# Reading a nanobody interface with RidA, side chain by side chain

Our target is the enamine deaminase RidA from Streptomyces: MERTAVNPVTWSVEMGFNQGEVVSGHTRTLYISGQTAMNADGKPQHDGDMPAQLALSVGNLEAVLGEAGMSLAHLVRLNVYTTDVDLVFQHYGVLAARLGAAGVAPTTTMLGVTRLAIPGQMVELEGTAVA

Our starting binder is this nanobody: QVQLVESGGGVVQAGGSLRLSCAASGSNVMILTMAWYRQAPGNVRRLVAAISLTGNKINYEDSVRGRFTISRDNAENTVSLQMNSLKPEDTAIYYCNVKFFTPGSGEKGDSWGQGTQVTVSS

Here is the predicted structure of the unmutated complex.
Amino acid sequence: MERTAVNPVTWSVEMGFNQGEVVSGHTRTLYISGQTAMNADGKPQHDGDMPAQLALSVGNLEAVLGEAGMSLAHLVRLNVYTTDVDLVFQHYGVLAARLGAAGVAPTTTMLGVTRLAIPGQMVELEGTAVA
Amino acid sequence: QVQLVESGGGVVQAGGSLRLSCAASGSNVMILTMAWYRQAPGNVRRLVAAISLTGNKINYEDSVRGRFTISRDNAENTVSLQMNSLKPEDTAIYYCNVKFFTPGSGEKGDSWGQGTQVTVSS
């Protein structure tokens, strides 16, 4: 498998994401449902605490990847949905540090939404991984 | 529009340690590189250490390498400088600096703290 970053402009690289990415020679694709700050019993955690919700949401994303025999290093696409875009930007380093430690800069979209499906959840991560 | 609050300066004996801290806050900005600079009397402000948003790029001035450690806490948006084995030549005003991006305007900028005095007595 080969992964080639595509950056006709480079401003996004400092923020931990590529403008595009070409993937070739992969044999498996994992589509990941939206991950929020839910514990193993499906109870929402960290109401009002964006950095804690980001950390647990990434942890839940990693758990799905791990179950499929993958890691954050296999992540090629990330969608970030949030009820508070400014607050996610303020704490974005929580997410960026985890991706940076894995050596990955997935193509990323962030959107503000009116609400997430689970009350009290302020951020949701949707990923796509390849191997 | 990033506000910086620095702390941790003071007077210490040569060979001692201090920990500087800087908390960054701002709405609708993405905080990128965080850094510490210092300015000794009669000298220009110079970089001491910097740490990237992802934490995977860290730079140190040669004279502090191995004695100072920069770290960041992304949940708290703080950058710290642990200063060990302090020498009289480390005496300076230390400034927090953060680089940021404002998505709404597309502008990049930086903000400076007011500075905190570190004095190392021999």

The site is mostly helical. The binder's CDR1 lies against the target's Met15, Asp86, Phe89 and Tyr92, CDR2 against Met15, Ala96 and Gly100, and CDR3 against Glu14, Met15 and Phe89. The binder's framework joins in, hydrogen bonding to the target's Gln90, His91 and Gly93. Numbering runs sequentially along each chain, with no antibody scheme.

Every structure and binding outcome here is a prediction, with no measured affinity behind it. We compare each mutant with the template, meaning the best design so far.

## 1. p.Leu53Ile

We begin in CDR2 with p.Leu53Ile, and computed binding holds level. The binder's leucine rests against the target's Met15 and Ala96. Isoleucine keeps both and adds the target's Gly93, while the binder's Ala75 loses its backbone hydrogen bond to the target's His91. A hydrophobic side chain of the same size seems acceptable, but the template stays.

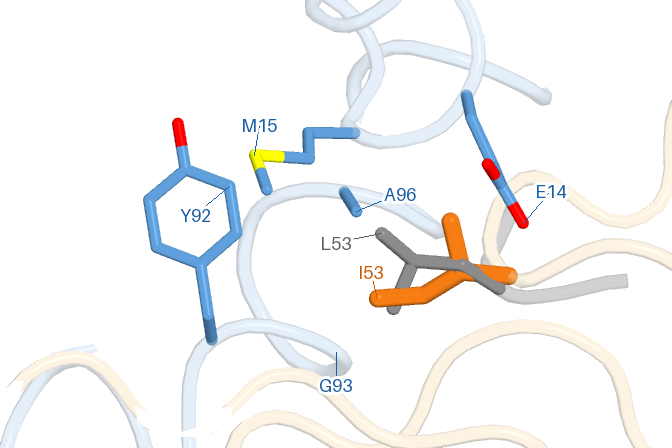
Here is p.Leu53Ile near the target's Met15, Gly93 and Ala96, with the old side chain gray, the new one orange and target residues blue. Throughout, dashed lines are the polar contacts of just the one model drawn; the discussion ignores those that don't recur across predictions.

## 2. p.Leu53Val and p.Phe101Met

Pair p.Leu53Val in CDR2 with p.Phe101Met in CDR3, and computed binding goes down. The shorter valine still meets the target's Ala96 but no longer reaches Met15. The new methionine touches the target's Met15, as phenylalanine does, though without a broad, flat ring. Either loss of hydrophobic bulk could be responsible, and we keep neither substitution.

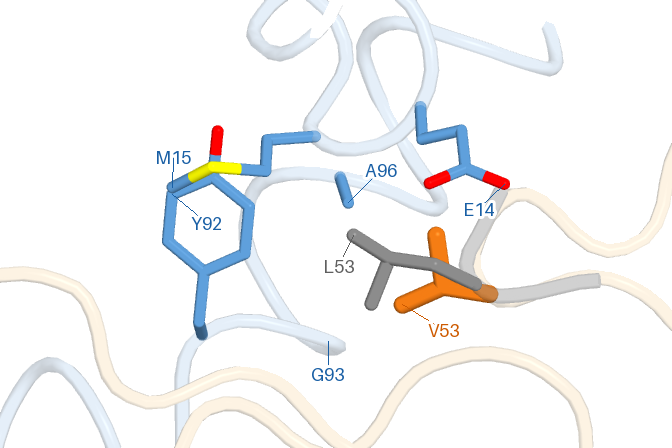
The p.Leu53Val substitution is shown with the target's Met15, Tyr92 and Ala96.

## 3. p.Leu53Asn

With p.Leu53Asn alone, computed binding drops. Leucine's contacts with the target's Met15 and Ala96 are clear, but the model cannot place this mutant reliably, so we have no new contacts to read. Plausibly, a polar amide is a poor partner for those nonpolar side chains. Leucine remains.

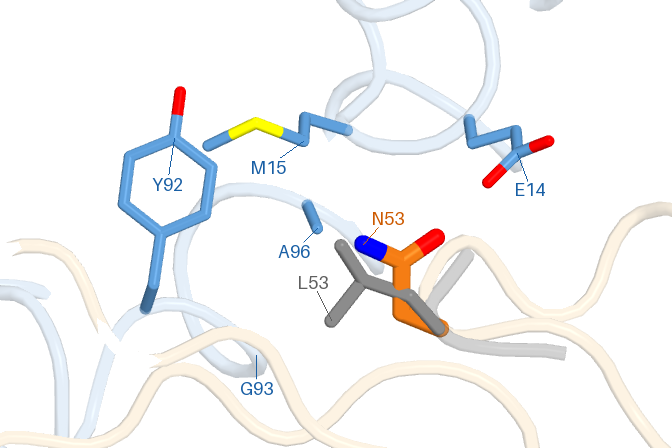
This view shows p.Leu53Asn and the target's Met15, Tyr92 and Ala96.

## 4. p.Ser52Asp and p.Thr54Arg

Now take p.Ser52Asp and p.Thr54Arg, both in CDR2: computed binding goes up. The binder's position 52 has no stable contact with the target before or after. At position 54, threonine lies against the target's Ala96 and Gly100. Arginine keeps those, extends to Gly16, and hydrogen bonds to the target backbone at Leu99 and Val104.

Arginine has a long stem to lay over small residues and a tip that can donate hydrogen bonds to backbone carbonyls. That makes it the likelier contributor, although the two substitutions are not separated. Both enter the template.

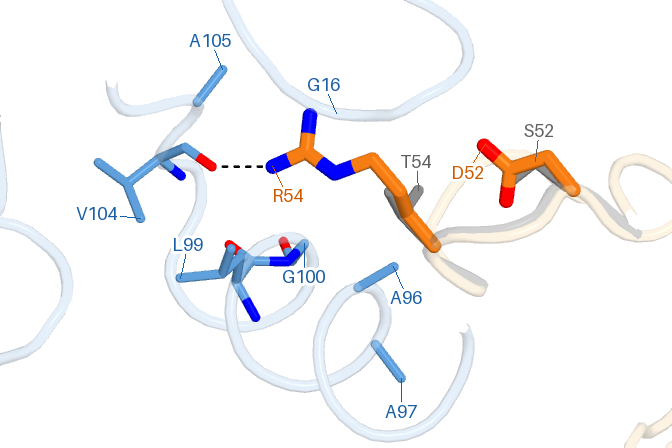
We see p.Ser52Asp and p.Thr54Arg with the target's Gly16, Ala96, Leu99, Gly100 and Val104.

## 5. p.Leu32Phe

In CDR1, p.Leu32Phe sends computed binding down. The binder's leucine only grazes the target's Glu14 and Met15, and phenylalanine merely brushes Glu14. Such faint contacts don't explain the drop; perhaps the ring disturbs the binder's own loops. The template is unchanged.

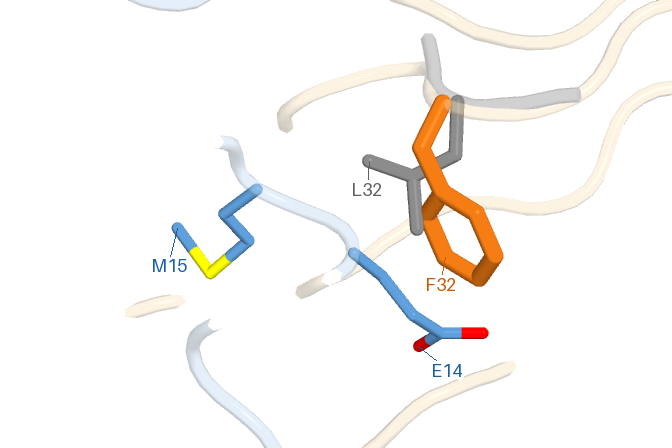
The p.Leu32Phe substitution appears beside the target's Glu14 and Met15.

## 6. p.Asn28Ser and p.Asn56Gln

Combining p.Asn28Ser in CDR1 with p.Asn56Gln in CDR2 raises computed binding. Where the binder's Asn28 simply leans on the target's Asp86, serine forms a hydrogen bond, a natural pairing of hydroxyl and carboxylate. The binder's Asn56 hydrogen bonds to the backbone of the target's Gly100, and glutamine trades that for a packing contact.

Notice that the binder's Arg54 also gains a hydrogen bond to the backbone of the target's Gly16. We cannot apportion the credit, and both substitutions carry forward.

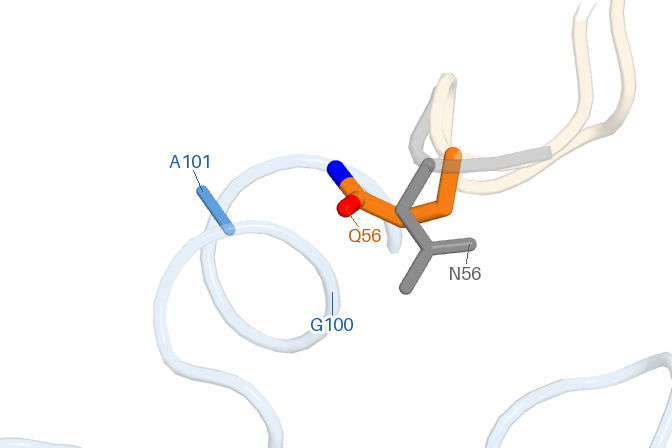
Here p.Asn56Gln is drawn with the target's Gly100 and Ala101.

## 7. p.Phe101Trp

Computed binding goes up with p.Phe101Trp in CDR3. The binder's phenylalanine reaches only the target's Met15, whereas tryptophan spans Trp11, Met15 and Phe89. Because this is a single substitution, the gain belongs to it, and the likely reason is that the larger ring system covers more of an aromatic, sulfur-containing patch. This mutant becomes the template.

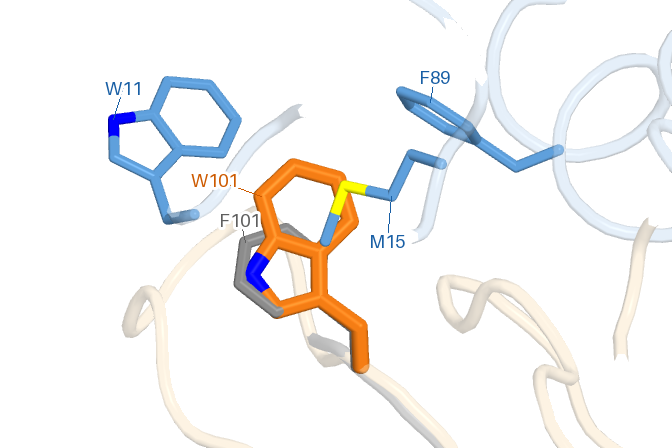
This close-up shows p.Phe101Trp among the target's Trp11, Met15 and Phe89.

## 8. p.Leu53Ile

We return to p.Leu53Ile on the current template, and computed binding is essentially unchanged. The binder's leucine now touches the target's Met15, Tyr92 and Ala96; isoleucine exchanges Met15 for Gly93. So losing the Met15 contact need not be costly in itself, which cautions us against blaming that alone for the valine mutant. We keep leucine.

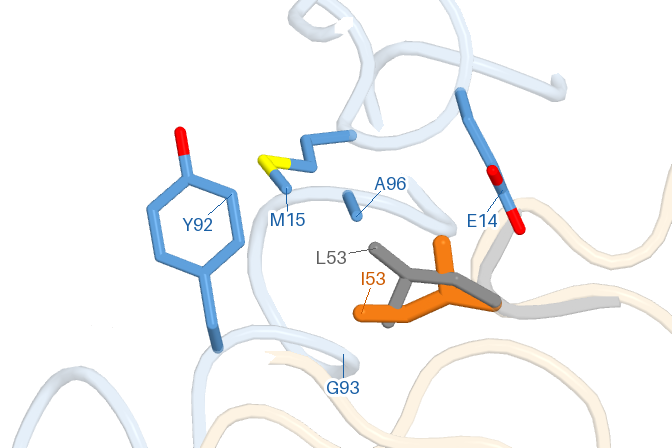
The p.Leu53Ile substitution is seen with the target's Met15, Tyr92, Gly93 and Ala96.

## 9. p.Leu53Phe and p.Arg54His

Put p.Leu53Phe and p.Arg54His together in CDR2, and computed binding goes down sharply. Phenylalanine retains leucine's partners on the target, Met15, Tyr92 and Ala96. Histidine stays against the target's Gly100 and hydrogen bonds to the Ala96 backbone, but gives up arginine's bonds to Gly16 and Val104. The binder's Asn74 also comes away from the target's Val94.

Histidine's shorter reach is a reasonable suspect, though crowding by phenylalanine could contribute. Neither is kept.

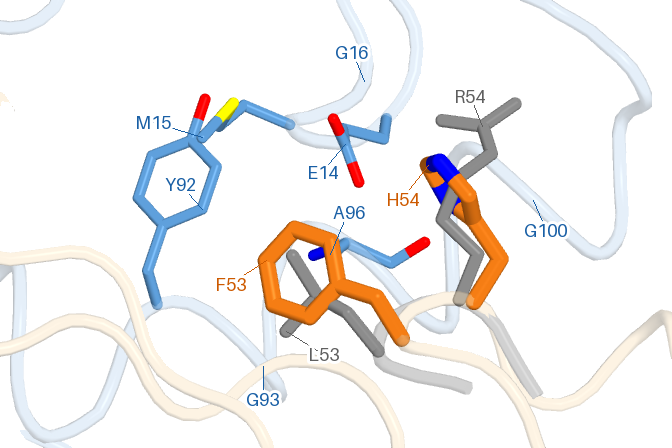
We see p.Leu53Phe and p.Arg54His with the target's Met15, Gly16, Tyr92, Ala96 and Gly100.

## 10. p.Ser28Arg

Back in CDR1, p.Ser28Arg leaves computed binding about where it is. Serine's hydrogen bond to the target's Asp86 becomes a salt bridge with some added packing, while the binder's Leu53 loses touch with the target's Tyr92. A salt bridge is no automatic gain, perhaps because charged groups must shed water to pair. Serine stays.

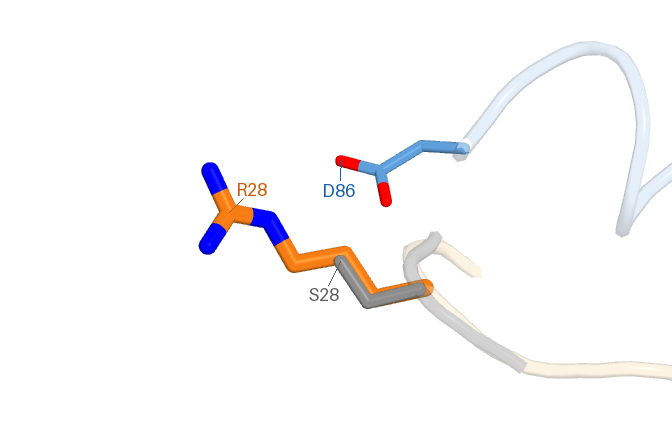
Here p.Ser28Arg is shown with the target's Asp86.

## 11. p.Trp101Met and p.Pro103Met

Two CDR3 substitutions, p.Trp101Met and p.Pro103Met, bring computed binding down. At the binder's position 101, methionine keeps the target's Met15 but loses tryptophan's contacts with Trp11 and Phe89. At position 103, methionine meets the target's Phe89 just as proline does. The lost aromatic coverage fits what we have seen, but removing proline may also loosen the loop. The template stands.

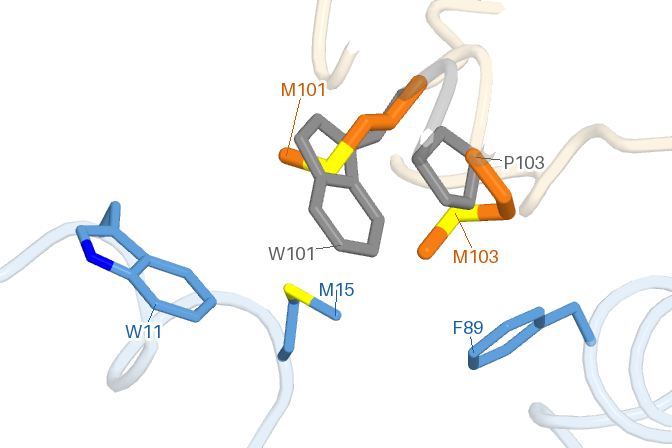
This view places p.Trp101Met and p.Pro103Met beside the target's Trp11, Met15 and Phe89.

## 12. p.Arg54Thr and p.Gln56Asn

With p.Arg54Thr and p.Gln56Asn, which restore two starting residues in CDR2, computed binding falls. Threonine only skims the target's Ala96, Ala97 and Gly100, and arginine's bonds to Gly16 and Val104 disappear. Asparagine keeps glutamine's contact with the target's Gly100 and regains the backbone hydrogen bond there, and the binder's Lys108 picks up one to the backbone of the target's Trp11.

Those additions apparently fail to make up for arginine, though again two things change at once. We discard both reversions.

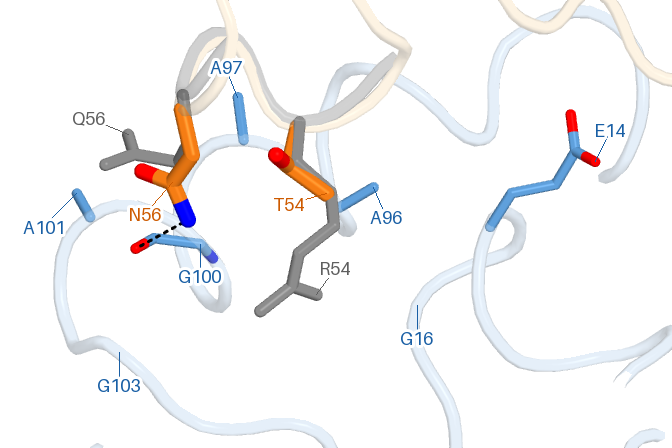
The p.Arg54Thr and p.Gln56Asn substitutions appear with the target's Gly16, Ala96, Ala97 and Gly100.

## 13. p.Ser28Asp and p.Arg54Tyr

For p.Ser28Asp in CDR1 with p.Arg54Tyr in CDR2, computed binding goes down by a wide margin. Aspartate replaces serine's hydrogen bond with a negative charge beside the target's Asp86, which should repel. Tyrosine covers arginine's packing partners plus the target's Met15, and bonds to the backbone at Met15 and Gly16, but not at Val104. Meanwhile, the binder's Leu53 loses the target's Met15 and Tyr92.

Repulsion and a disturbed CDR2 could each matter. Neither substitution is retained.

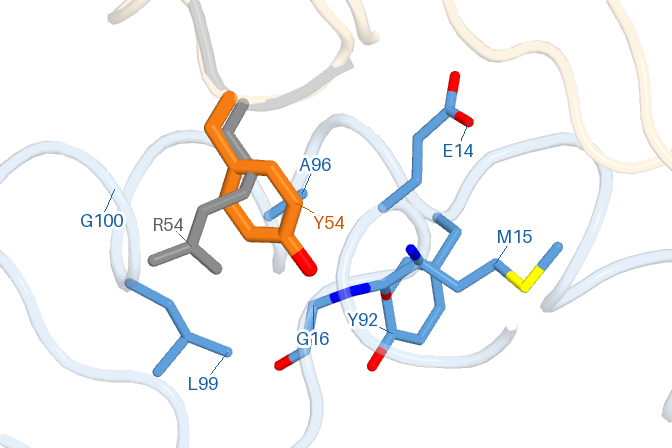
Here p.Arg54Tyr is drawn with the target's Met15, Gly16, Ala96 and Gly100.

## 14. p.Arg54Ile and p.Gln56Tyr

The CDR2 pair p.Arg54Ile and p.Gln56Tyr takes computed binding steeply down. Isoleucine still lies on the target's Ala96 and Gly100, but its side chain cannot make arginine's hydrogen bonds. Tyrosine loses glutamine's contact with the target's Gly100 and finds no lasting replacement. The binder's Leu53 again parts from the target's Met15 and Tyr92, suggesting that the loop as a whole sits less well. We stay with the template.

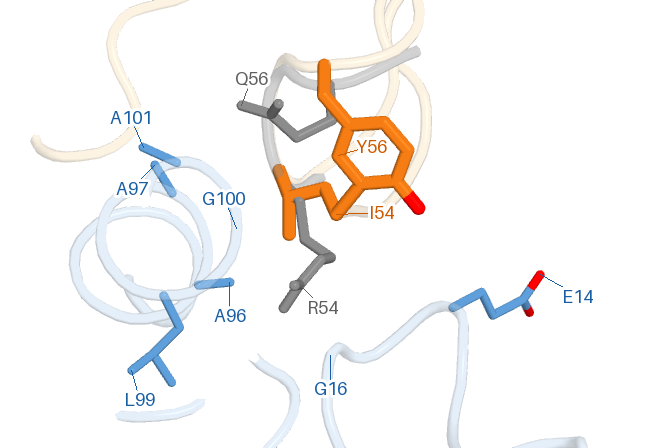
We see p.Arg54Ile and p.Gln56Tyr with the target's Gly16, Ala96 and Gly100.

## 15. p.Val29Asn

In CDR1, p.Val29Asn makes no appreciable difference to computed binding. Valine and asparagine both sit at the fringe of the target's Phe89 and Gln90, which may be why a polar residue is tolerated. Next door, the binder's Ser28 swaps its hydrogen bond to the target's Asp86 for simple contact. Valine stays.

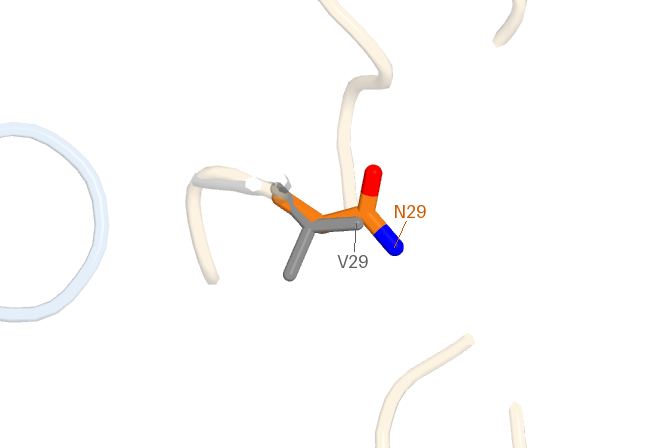
The p.Val29Asn substitution is shown with no target residue close enough to draw.

## What the predictions favor

The best design overall is mutant 7: QVQLVESGGGVVQAGGSLRLSCAASGSSVMILTMAWYRQAPGNVRRLVAAIDLRGQKINYEDSVRGRFTISRDNAENTVSLQMNSLKPEDTAIYYCNVKFWTPGSGEKGDSWGQGTQVTVSS

It carries p.Asn28Ser, p.Ser52Asp, p.Thr54Arg, p.Asn56Gln and p.Phe101Trp. Its computed binding is far above that of the start, and its interface is modelled with confidence.

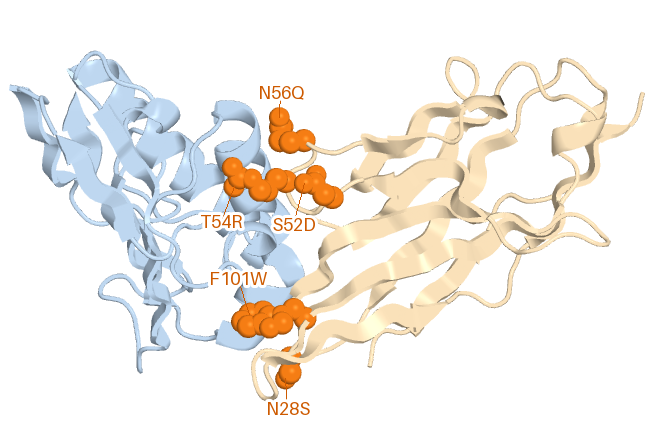
The whole final complex shows the target in pale blue and the binder in pale orange, with side chains that differ from the start as orange spheres.

So what does this target want? The predictions favor a large aromatic at binder position 101, covering the target's Trp11, Met15 and Phe89. They favor leucine or isoleucine at binder position 53, over the target's Tyr92 and Ala96, and arginine at 54, reaching the target backbone at Gly16 and Val104. Every mutant replacing that arginine loses computed binding, although each carries a second substitution. Opposite the target's Asp86, binder position 28 takes a hydrogen-bond donor, with serine and arginine faring alike.

The binder's Met30, Asn74, Ala75, Asn77 and Lys108 also hold the modelled interface, but are never varied, and its Asp52, Gln56 and Pro103 are never tested alone. The predictions argue against asparagine at binder position 53 and phenylalanine at 32 and, less cleanly, against methionine at 101 or a negative charge facing the target's Asp86.